The starting design is an antibody Fv set against the Phage-Barnase-EndoU-ColicinE5/D-RelE like nuclease 2 domain-containing protein of a Candidatus Aenigmatarchaeota archaeon. All structures and binding effects here are computed, and only experiments could confirm them.

Target: MHLFKDKFGRNIRLTEERLQHIITDHPELLKPTGKIEETLMFPSIVIKSEDDPYVWLYYRPYKVFTRQKSFLLVIVKISNGEGFAITAFFVKNLQKGEVVWKA

Starting design: VH: QVQLLQSGAELVRPGASVTLSCKASGYFSAFDVIHWVKQTPVRGLDWIGAFELISSYAASNQKVKGRAILTADKSSSTAYMELRSLTSEDSAVYYCTRSNLVRDDRVWGTGTTVTVSS VL: DVLMTQTPLSLPVSLGGQASISCRSSQSLTLSDGTTFLEWYLQKPGQSPKLLIYKGSNRFSGVPDRFSGSGSGTDFTLKISRVETEDLGVYYCFQSISPDKTFGGGTKLEIK

Predicted complex (target, then binder):
Amino acid sequence: MHLFKDKFGRNIRLTEERLQHIITDHPELLKPTGKIEETLMFPSIVIKSEDDPYVWLYYRPYKVFTRQKSFLLVIVKISNGEGFAITAFFVKNLQKGEVVWKA
Amino acid sequence: QVQLLQSGAELVRPGASVTLSCKASGYFSAFDVIHWVKQTPVRGLDWIGAFELISSYAASNQKVKGRAILTADKSSSTAYMELRSLTSEDSAVYYCTRSNLVRDDRVWGTGTTVTVSS
Amino acid sequence: DVLMTQTPLSLPVSLGGQASISCRSSQSLTLSDGTTFLEWYLQKPGQSPKLLIYKGSNRFSGVPDRFSGSGSGTDFTLKISRVETEDLGVYYCFQSISPDKTFGGGTKLEIK
């Protein structure tokens, strides 16, 4: 179990099962725990998903050698003021939704 | 309650390509993952690959790597698998199945029979 | 590739009897916290497969409690108490711990 704080002071849990999912399905994300922690605490943009208002999307830019993927996206489900990390991967574009934080 | 309706049976020749479709009766979520599973009497079920809508990440197993193209269109709620360079080994029933990154969902399609014959 | 070996290939059973199906993996499917990347499916004749058990032992929504999954590491068992005619079909185990996800070869449950 990994426990992180997000930008808003909430506890965000990352289980070993979710971490294994990220490692298995998104192998391009090297050393994911450190980047996930950094993105949760210091995002550039945070968006509430249009598909589920309890799902929050944390974006942080990273230098990648390709221009196709320039943000780490961390997807979190919020419940009772706490969060559960669902997955993380690199993306080029932001999802549509309500912007709730912007650096 | 949500169903995945798959395209009809295909009869194709060796060397050709086929595109199978998988349409949800409702809408795809950005958090949906569409998997494809092959079934033959001899080998049973074989996982072919998956397409993750939110990332546009597609993976396929080694047996079909380079021949399988997995896509989905959220606006039409339809997923596709194109399988190229068909051989008789590709004759099978192909299922799509949907999981979700946020919810514990699992829905299966109706299956499409592909017959590759000379 | 993670090799998944099911036994038996065919399992005759009396109605109302108990069935036990084994699945063995070539690598551990269980993480250090006990989480297990193993699912069980049933495909009834003429139907699509249906999820029965996920994470090794969790019954999927709508699955009767006479189905139970157990095991850890590399050895897993699906048990069915009081077998009914609706339980007949082919059972598959499935691993998702590796990028190349794999099914077992299947076990056909049939009436004696």

Numbering is sequential along each chain. Binder residues are marked VH or VL, and unmarked residues are the target's.

VH covers the target's strands, with VH Phe31, Ile54 and Val102 against a largely nonpolar patch including Val55, Ile75, Ile86 and Phe89. VL faces the helical residues Glu16, Glu17, Gln20, Thr24 and Asp25. Each mutant is made from, and compared with, the best design so far.

Problem: What do VH Ala30Asn and VL Ile97Ser do together?

Solution: The mutant ranks lower and is dropped. In CDR-H1, VH Asn30 keeps the backbone hydrogen bond to Asp51 and adds one to Gln95. In CDR-L3, however, VL Ser97 loses isoleucine's backbone bond to Thr24 and only grazes Gln20, which may outweigh the gain.

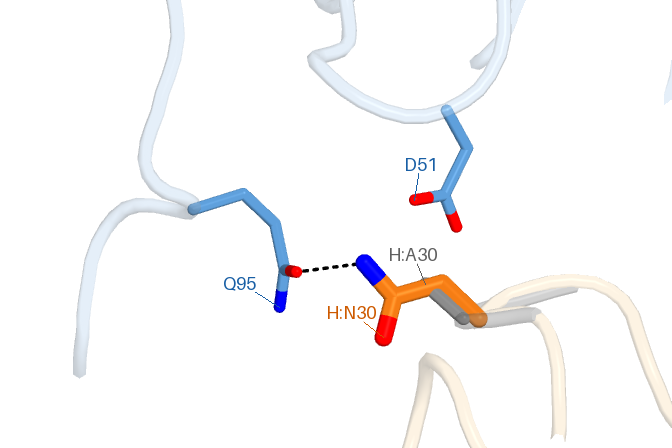
VH Ala30Asn beside Asp51 and Gln95, with the old side chain gray, the new one orange and target residues blue. The close-ups each come from a single predicted structure, whose polar contacts are dashed; the text follows the consensus of the predictions, so the two can differ.

Problem: How does VL Asp33Arg fare with VL Lys55Asn?

Solution: Computed binding goes down, so neither is kept. Arginine might seem suited to Glu16, but VL Arg33 merely rests against it, as aspartate did, without a salt bridge. VL position 55 has no lasting target contact either way. The contacts leave the decline unexplained.

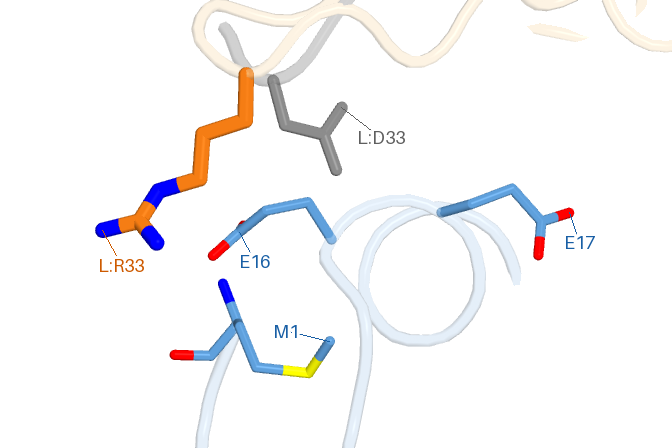
VL Asp33Arg near Met1, Glu16 and Glu17.

Problem: What follows from VH Phe31Val and VL Leu31Ala?

Solution: They are predicted to destabilize the complex greatly and are discarded. VH Phe31 lay against Ser49, Asp51, Val55 and Ile75, and VL Leu31 against Glu16, Glu17 and Gln20. The mutant cannot be placed reliably, perhaps because both shorter side chains bury less surface.

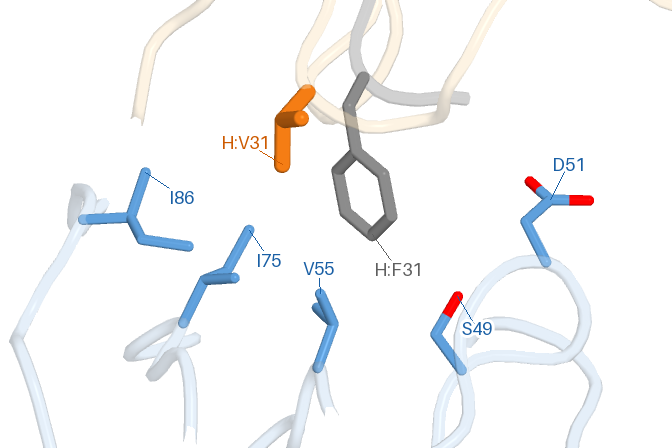
VH Phe31Val with Ser49, Asp51, Val55, Ile75 and Ile86.

Problem: And VH Phe31Leu with VL Phe37Trp?

Solution: This pair falls far behind in the prediction. VH Leu31 only brushes Asp51, Val55 and Ile75, and VH Val102 loses Val55. In CDR-L1, VL Trp37 keeps Glu17 and Gln20 and adds His21. Leucine probably cannot cover the patch as a broad ring does, though tryptophan may share the blame.

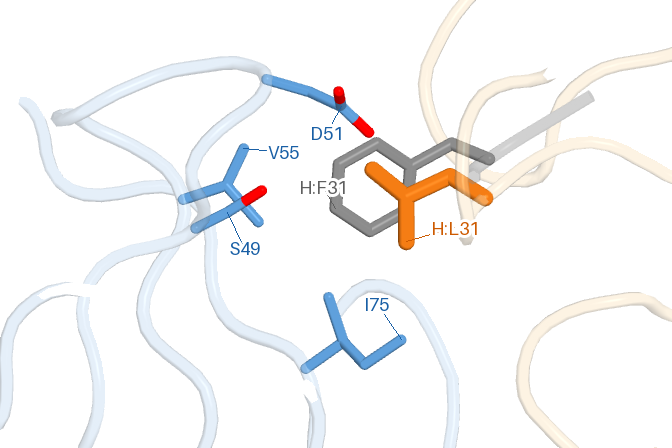
VH Phe31Leu with Ser49, Asp51, Val55 and Ile75.

Problem: What happens with VL Leu31Gly and VL Thr35Ser?

Solution: The mutant is predicted to bind far more weakly, and the starting design stays. Both CDR-L1 residues leaned on Glu17, and the leucine also reached Glu16 and Gln20. No dependable pose emerges. Glycine removes that packing and may also loosen the loop.

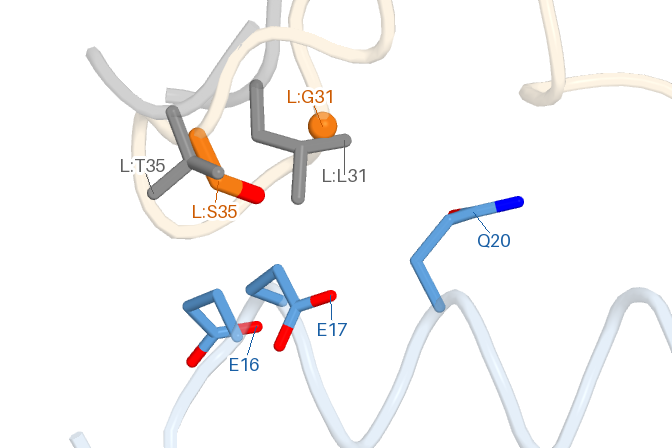
VL Leu31Gly and Thr35Ser, laid onto the earlier design's pose, near Glu16, Glu17 and Gln20.

Problem: How does the complex respond to VH Ile54Arg and VL Lys101His?

Solution: Computed binding drops sharply, and the pair is rejected. VH Ile54, in CDR-H2, sat against Ile75, Phe89 and Gln95, while VL Lys101 formed a salt bridge with Asp25. The new pose is uncertain. Plausibly, arginine's charge suits the greasy patch poorly, and mostly neutral histidine cannot sustain the bridge.

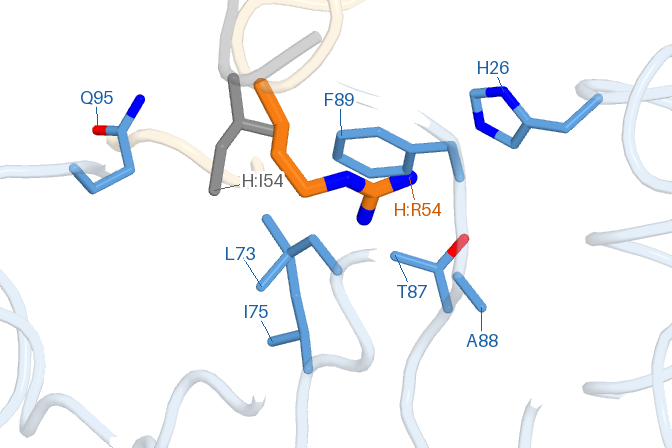
VH Ile54Arg, laid onto the earlier design's pose, among residues including Leu73, Ile75, Phe89 and Gln95.

Problem: What about VH Tyr57Asn with VL Phe37Arg?

Solution: The mutant ranks higher and becomes the best design so far. VL Arg37 gives up phenylalanine's contact with Gln20 but forms a salt bridge with Glu17, despite the like charge of Arg18 nearby. VH Asn57 lightly touches Asp25 and His26, where tyrosine pressed on Asp25. Elsewhere, VH Leu101 meets Ile86, VH Arg103 pairs with Asp52, and VL Asp33 bonds to the Glu16 backbone. Polar side chains may suit these acidic surroundings better than rings, but neither mutation can be credited alone.

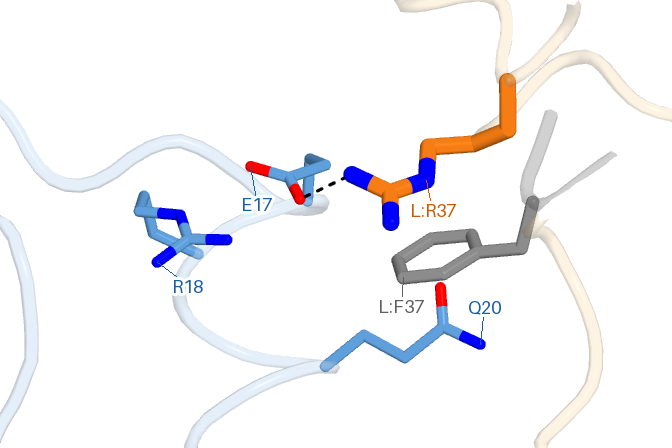
VL Phe37Arg with Glu17, Arg18 and Gln20.

Problem: Where do VH Phe31Gly and VH Ser55Asn lead?

Solution: The mutant ranks far lower and is set aside. Glycine strips away the ring that covered Ile75 and its neighbours, while asparagine replaces a serine lying against Phe89. The prediction settles on no trustworthy pose. Losing the ring is the likelier cause, given the earlier mutants at that position.

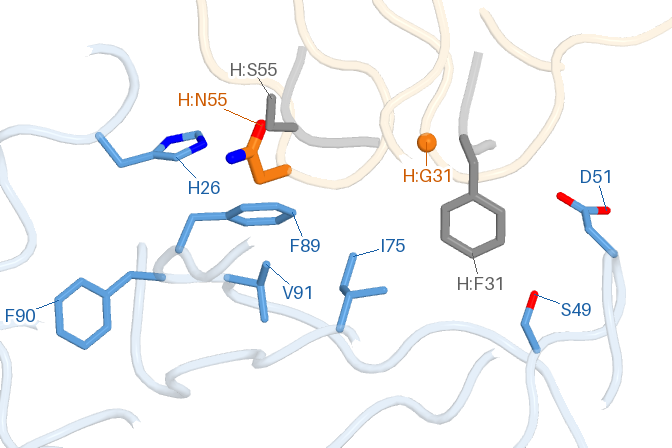
VH Phe31Gly and Ser55Asn with residues including Asp51, Ile75 and Phe89.

Problem: What is the effect of VL Ser32Arg and VL Arg37Asn?

Solution: They are predicted to stabilize the complex, and both are carried forward. VL Arg32 forms a salt bridge with Glu16, which serine hardly reached. VL Asn37 surrenders the Glu17 bridge for a light touch but removes the positive charge beside Arg18. That relief may help, although the VH Arg103 bridge to Asp52 also disappears.

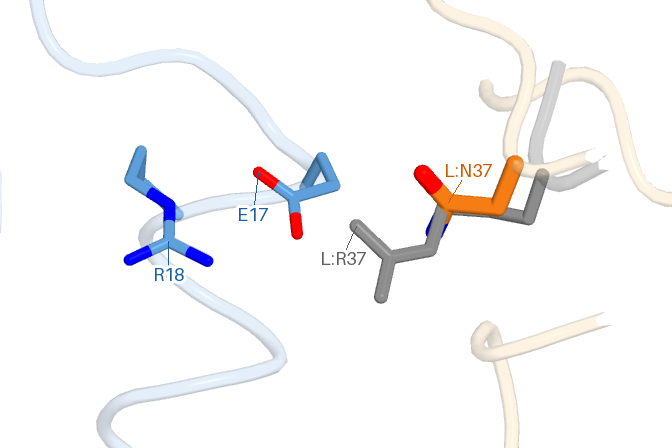
VL Arg37Asn beside Glu17 and Arg18.

Problem: How do VH Ile54His and VL Asp33His perform?

Solution: Predicted binding is much weaker, so both are dropped. VH Ile54 lay on Ile75, Phe89 and Gln95, while VL Asp33 touched Met1 and hydrogen-bonded to the Glu16 backbone. With the histidines, the binder's position is unresolved. Like arginine, histidine may be too polar or the wrong shape for VH position 54.

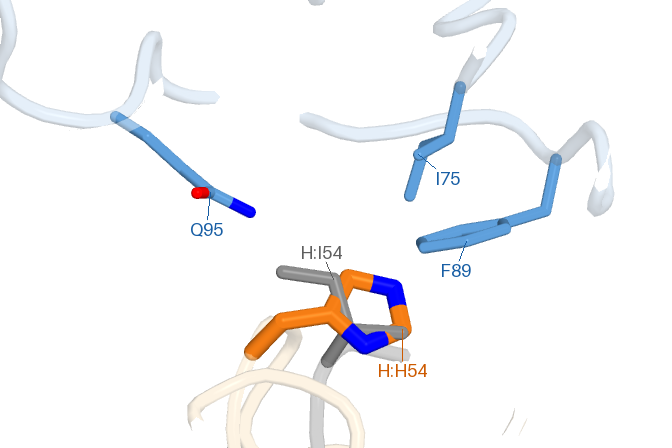
VH Ile54His with Ile75, Phe89 and Gln95.

Problem: What comes of VH Asn57Lys with VH Leu101Ile?

Solution: The mutant comes out behind in the prediction and is not kept. VH Lys57, replacing an asparagine against Asp25 and His26, gains a salt bridge to Glu28 and a bond to the Asp25 backbone. But in CDR-H3, VH Ile101 only skims Ile86, where leucine sat firmly, and VH Glu52 loses a hydrogen bond to His21. The new polar contacts apparently do not repay these losses.

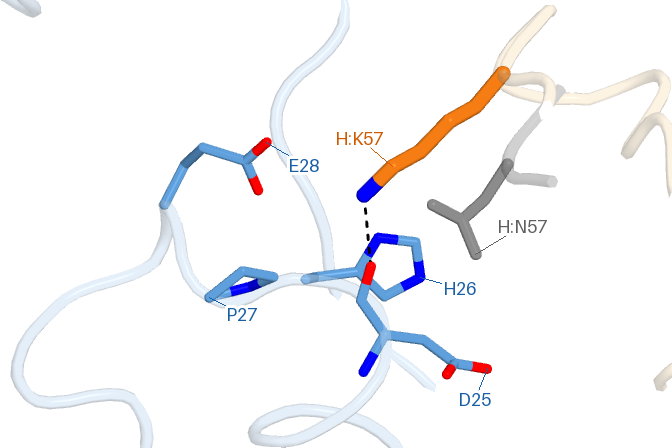
VH Asn57Lys near Asp25, His26 and Glu28.

Problem: What changes with VL Arg32Lys and VL Thr35Lys?

Solution: Computed binding falls, leaving the best design so far unchanged. VL Lys32 touches Glu16 without arginine's salt bridge. VL Lys35 loses threonine's contact with Thr15 and scarcely reaches Glu17, while VH Leu101 lets go of Ile86. Positive charge near these glutamates seems insufficient in itself.

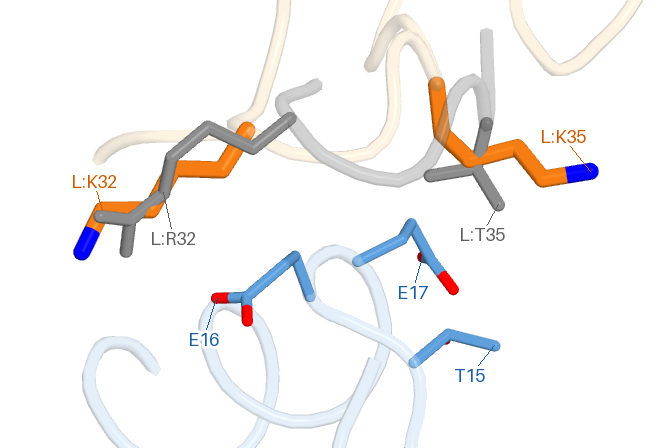
VL Arg32Lys and Thr35Lys with Thr15, Glu16 and Glu17.

Problem: What if VL Arg32Ser and VL Asn37Phe restore the original residues?

Solution: This is predicted to destabilize the complex and is not adopted. VL Phe37 again covers Glu17 and Gln20, but VL Ser32 has no stable contact with Glu16. VH Asn57 also loses His26, and VH Leu101 loses Ile86. Either reversal could be responsible.

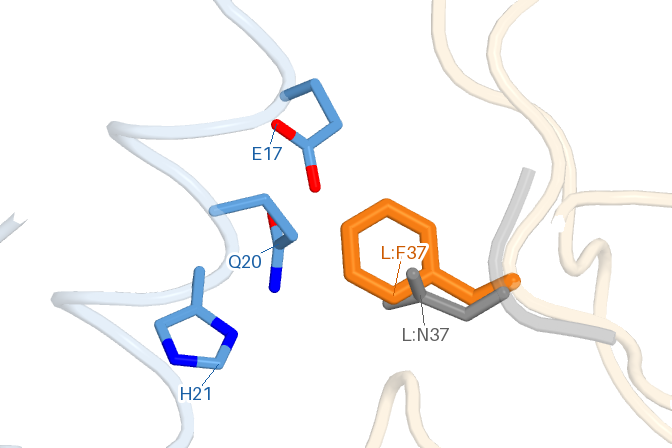
VL Asn37Phe, with the old binder laid onto the new pose, near Glu17, Gln20 and His21.

Problem: How does VH Ser55Thr fare with VL Arg32Ser?

Solution: The mutant is predicted to bind more tightly and becomes the best design so far. VH Thr55 stays against Phe89, now with an extra methyl group, while VL Ser32 gives up the Glu16 salt bridge. The pose shifts: VH Phe31 trades Val55 for Leu57, VH Leu101 reaches Phe89, and VL Thr35 bonds to the Glu17 backbone. The bridge is thus dispensable here, which hints that the previous mutant suffered from its phenylalanine, though the two also differ at VH position 55.

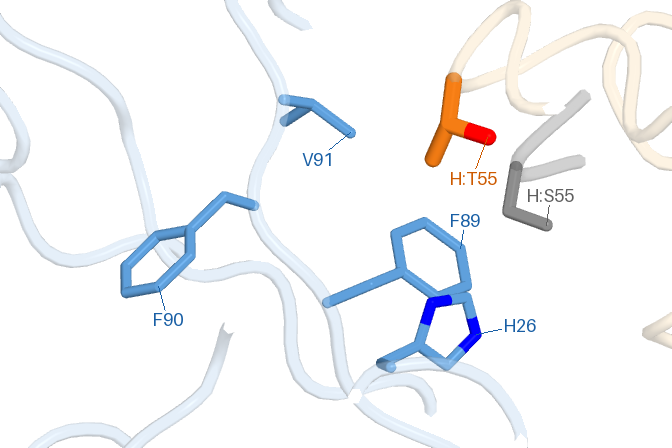
VH Ser55Thr with His26, Phe89, Phe90 and Val91.

Problem: What do VH Glu52Phe and VH Arg103Gln bring?

Solution: Computed binding goes down steeply, and both are rejected. VH Phe52 rests on His26, which glutamate only grazed, and VH Gln103 loses arginine's faint contact with Asp51. Across the interface, VL Leu31 loses Glu16 and VL Asp33 loses Met1. The bulky ring may tip the binder, loosening CDR-L1.

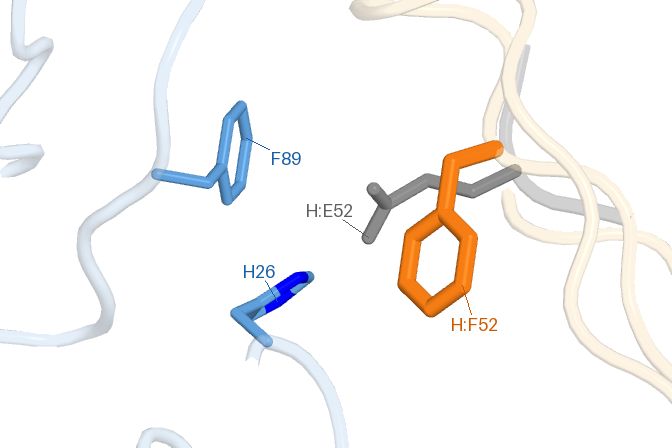
VH Glu52Phe beside His26 and Phe89.

The best design overall carries VH Ser55Thr, VH Tyr57Asn and VL Phe37Asn. It ranks far higher than the start, with a confidently predicted interface.

Final design: VH: QVQLLQSGAELVRPGASVTLSCKASGYFSAFDVIHWVKQTPVRGLDWIGAFELITSNAASNQKVKGRAILTADKSSSTAYMELRSLTSEDSAVYYCTRSNLVRDDRVWGTGTTVTVSS VL: DVLMTQTPLSLPVSLGGQASISCRSSQSLTLSDGTTNLEWYLQKPGQSPKLLIYKGSNRFSGVPDRFSGSGSGTDFTLKISRVETEDLGVYYCFQSISPDKTFGGGTKLEIK

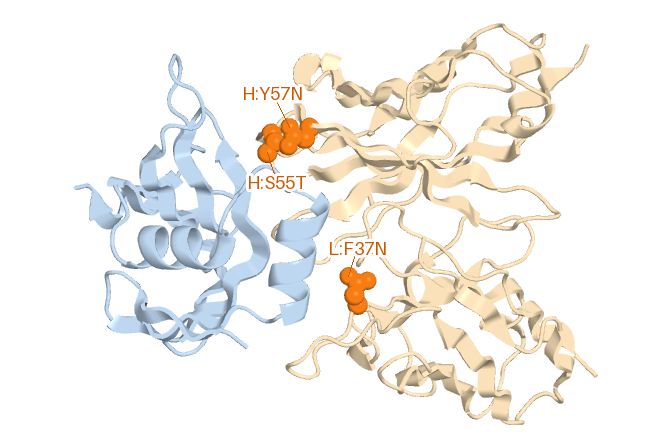
The whole final complex, with the target pale blue, the binder pale orange and side chains that differ from the start as orange spheres.

What does this target want? Since mutations came in pairs, single-position preferences are inferences. On the strands, the predictions favor nonpolar coverage: an aromatic VH Phe31 over Leu57 and Ile75, VH Ile54, Thr55 and Leu101 around Phe89, and VH Val102 on Val55.

On the helical side, they favor VL Leu31 against Glu16 and Glu17, with compact hydrogen-bonding residues at VL positions 33, 35 and 37. VL Ile97 and Pro99 hold Thr24, VL Lys101 pairs with Asp25, and a small polar residue suits VH position 57.

The predictions argue against shrinking VH Phe31 or VL Leu31, making VH position 54 polar, and placing bulky rings at VH position 52 or VL position 37. Nor do they reliably reward adding positive charge just because an acidic residue lies nearby.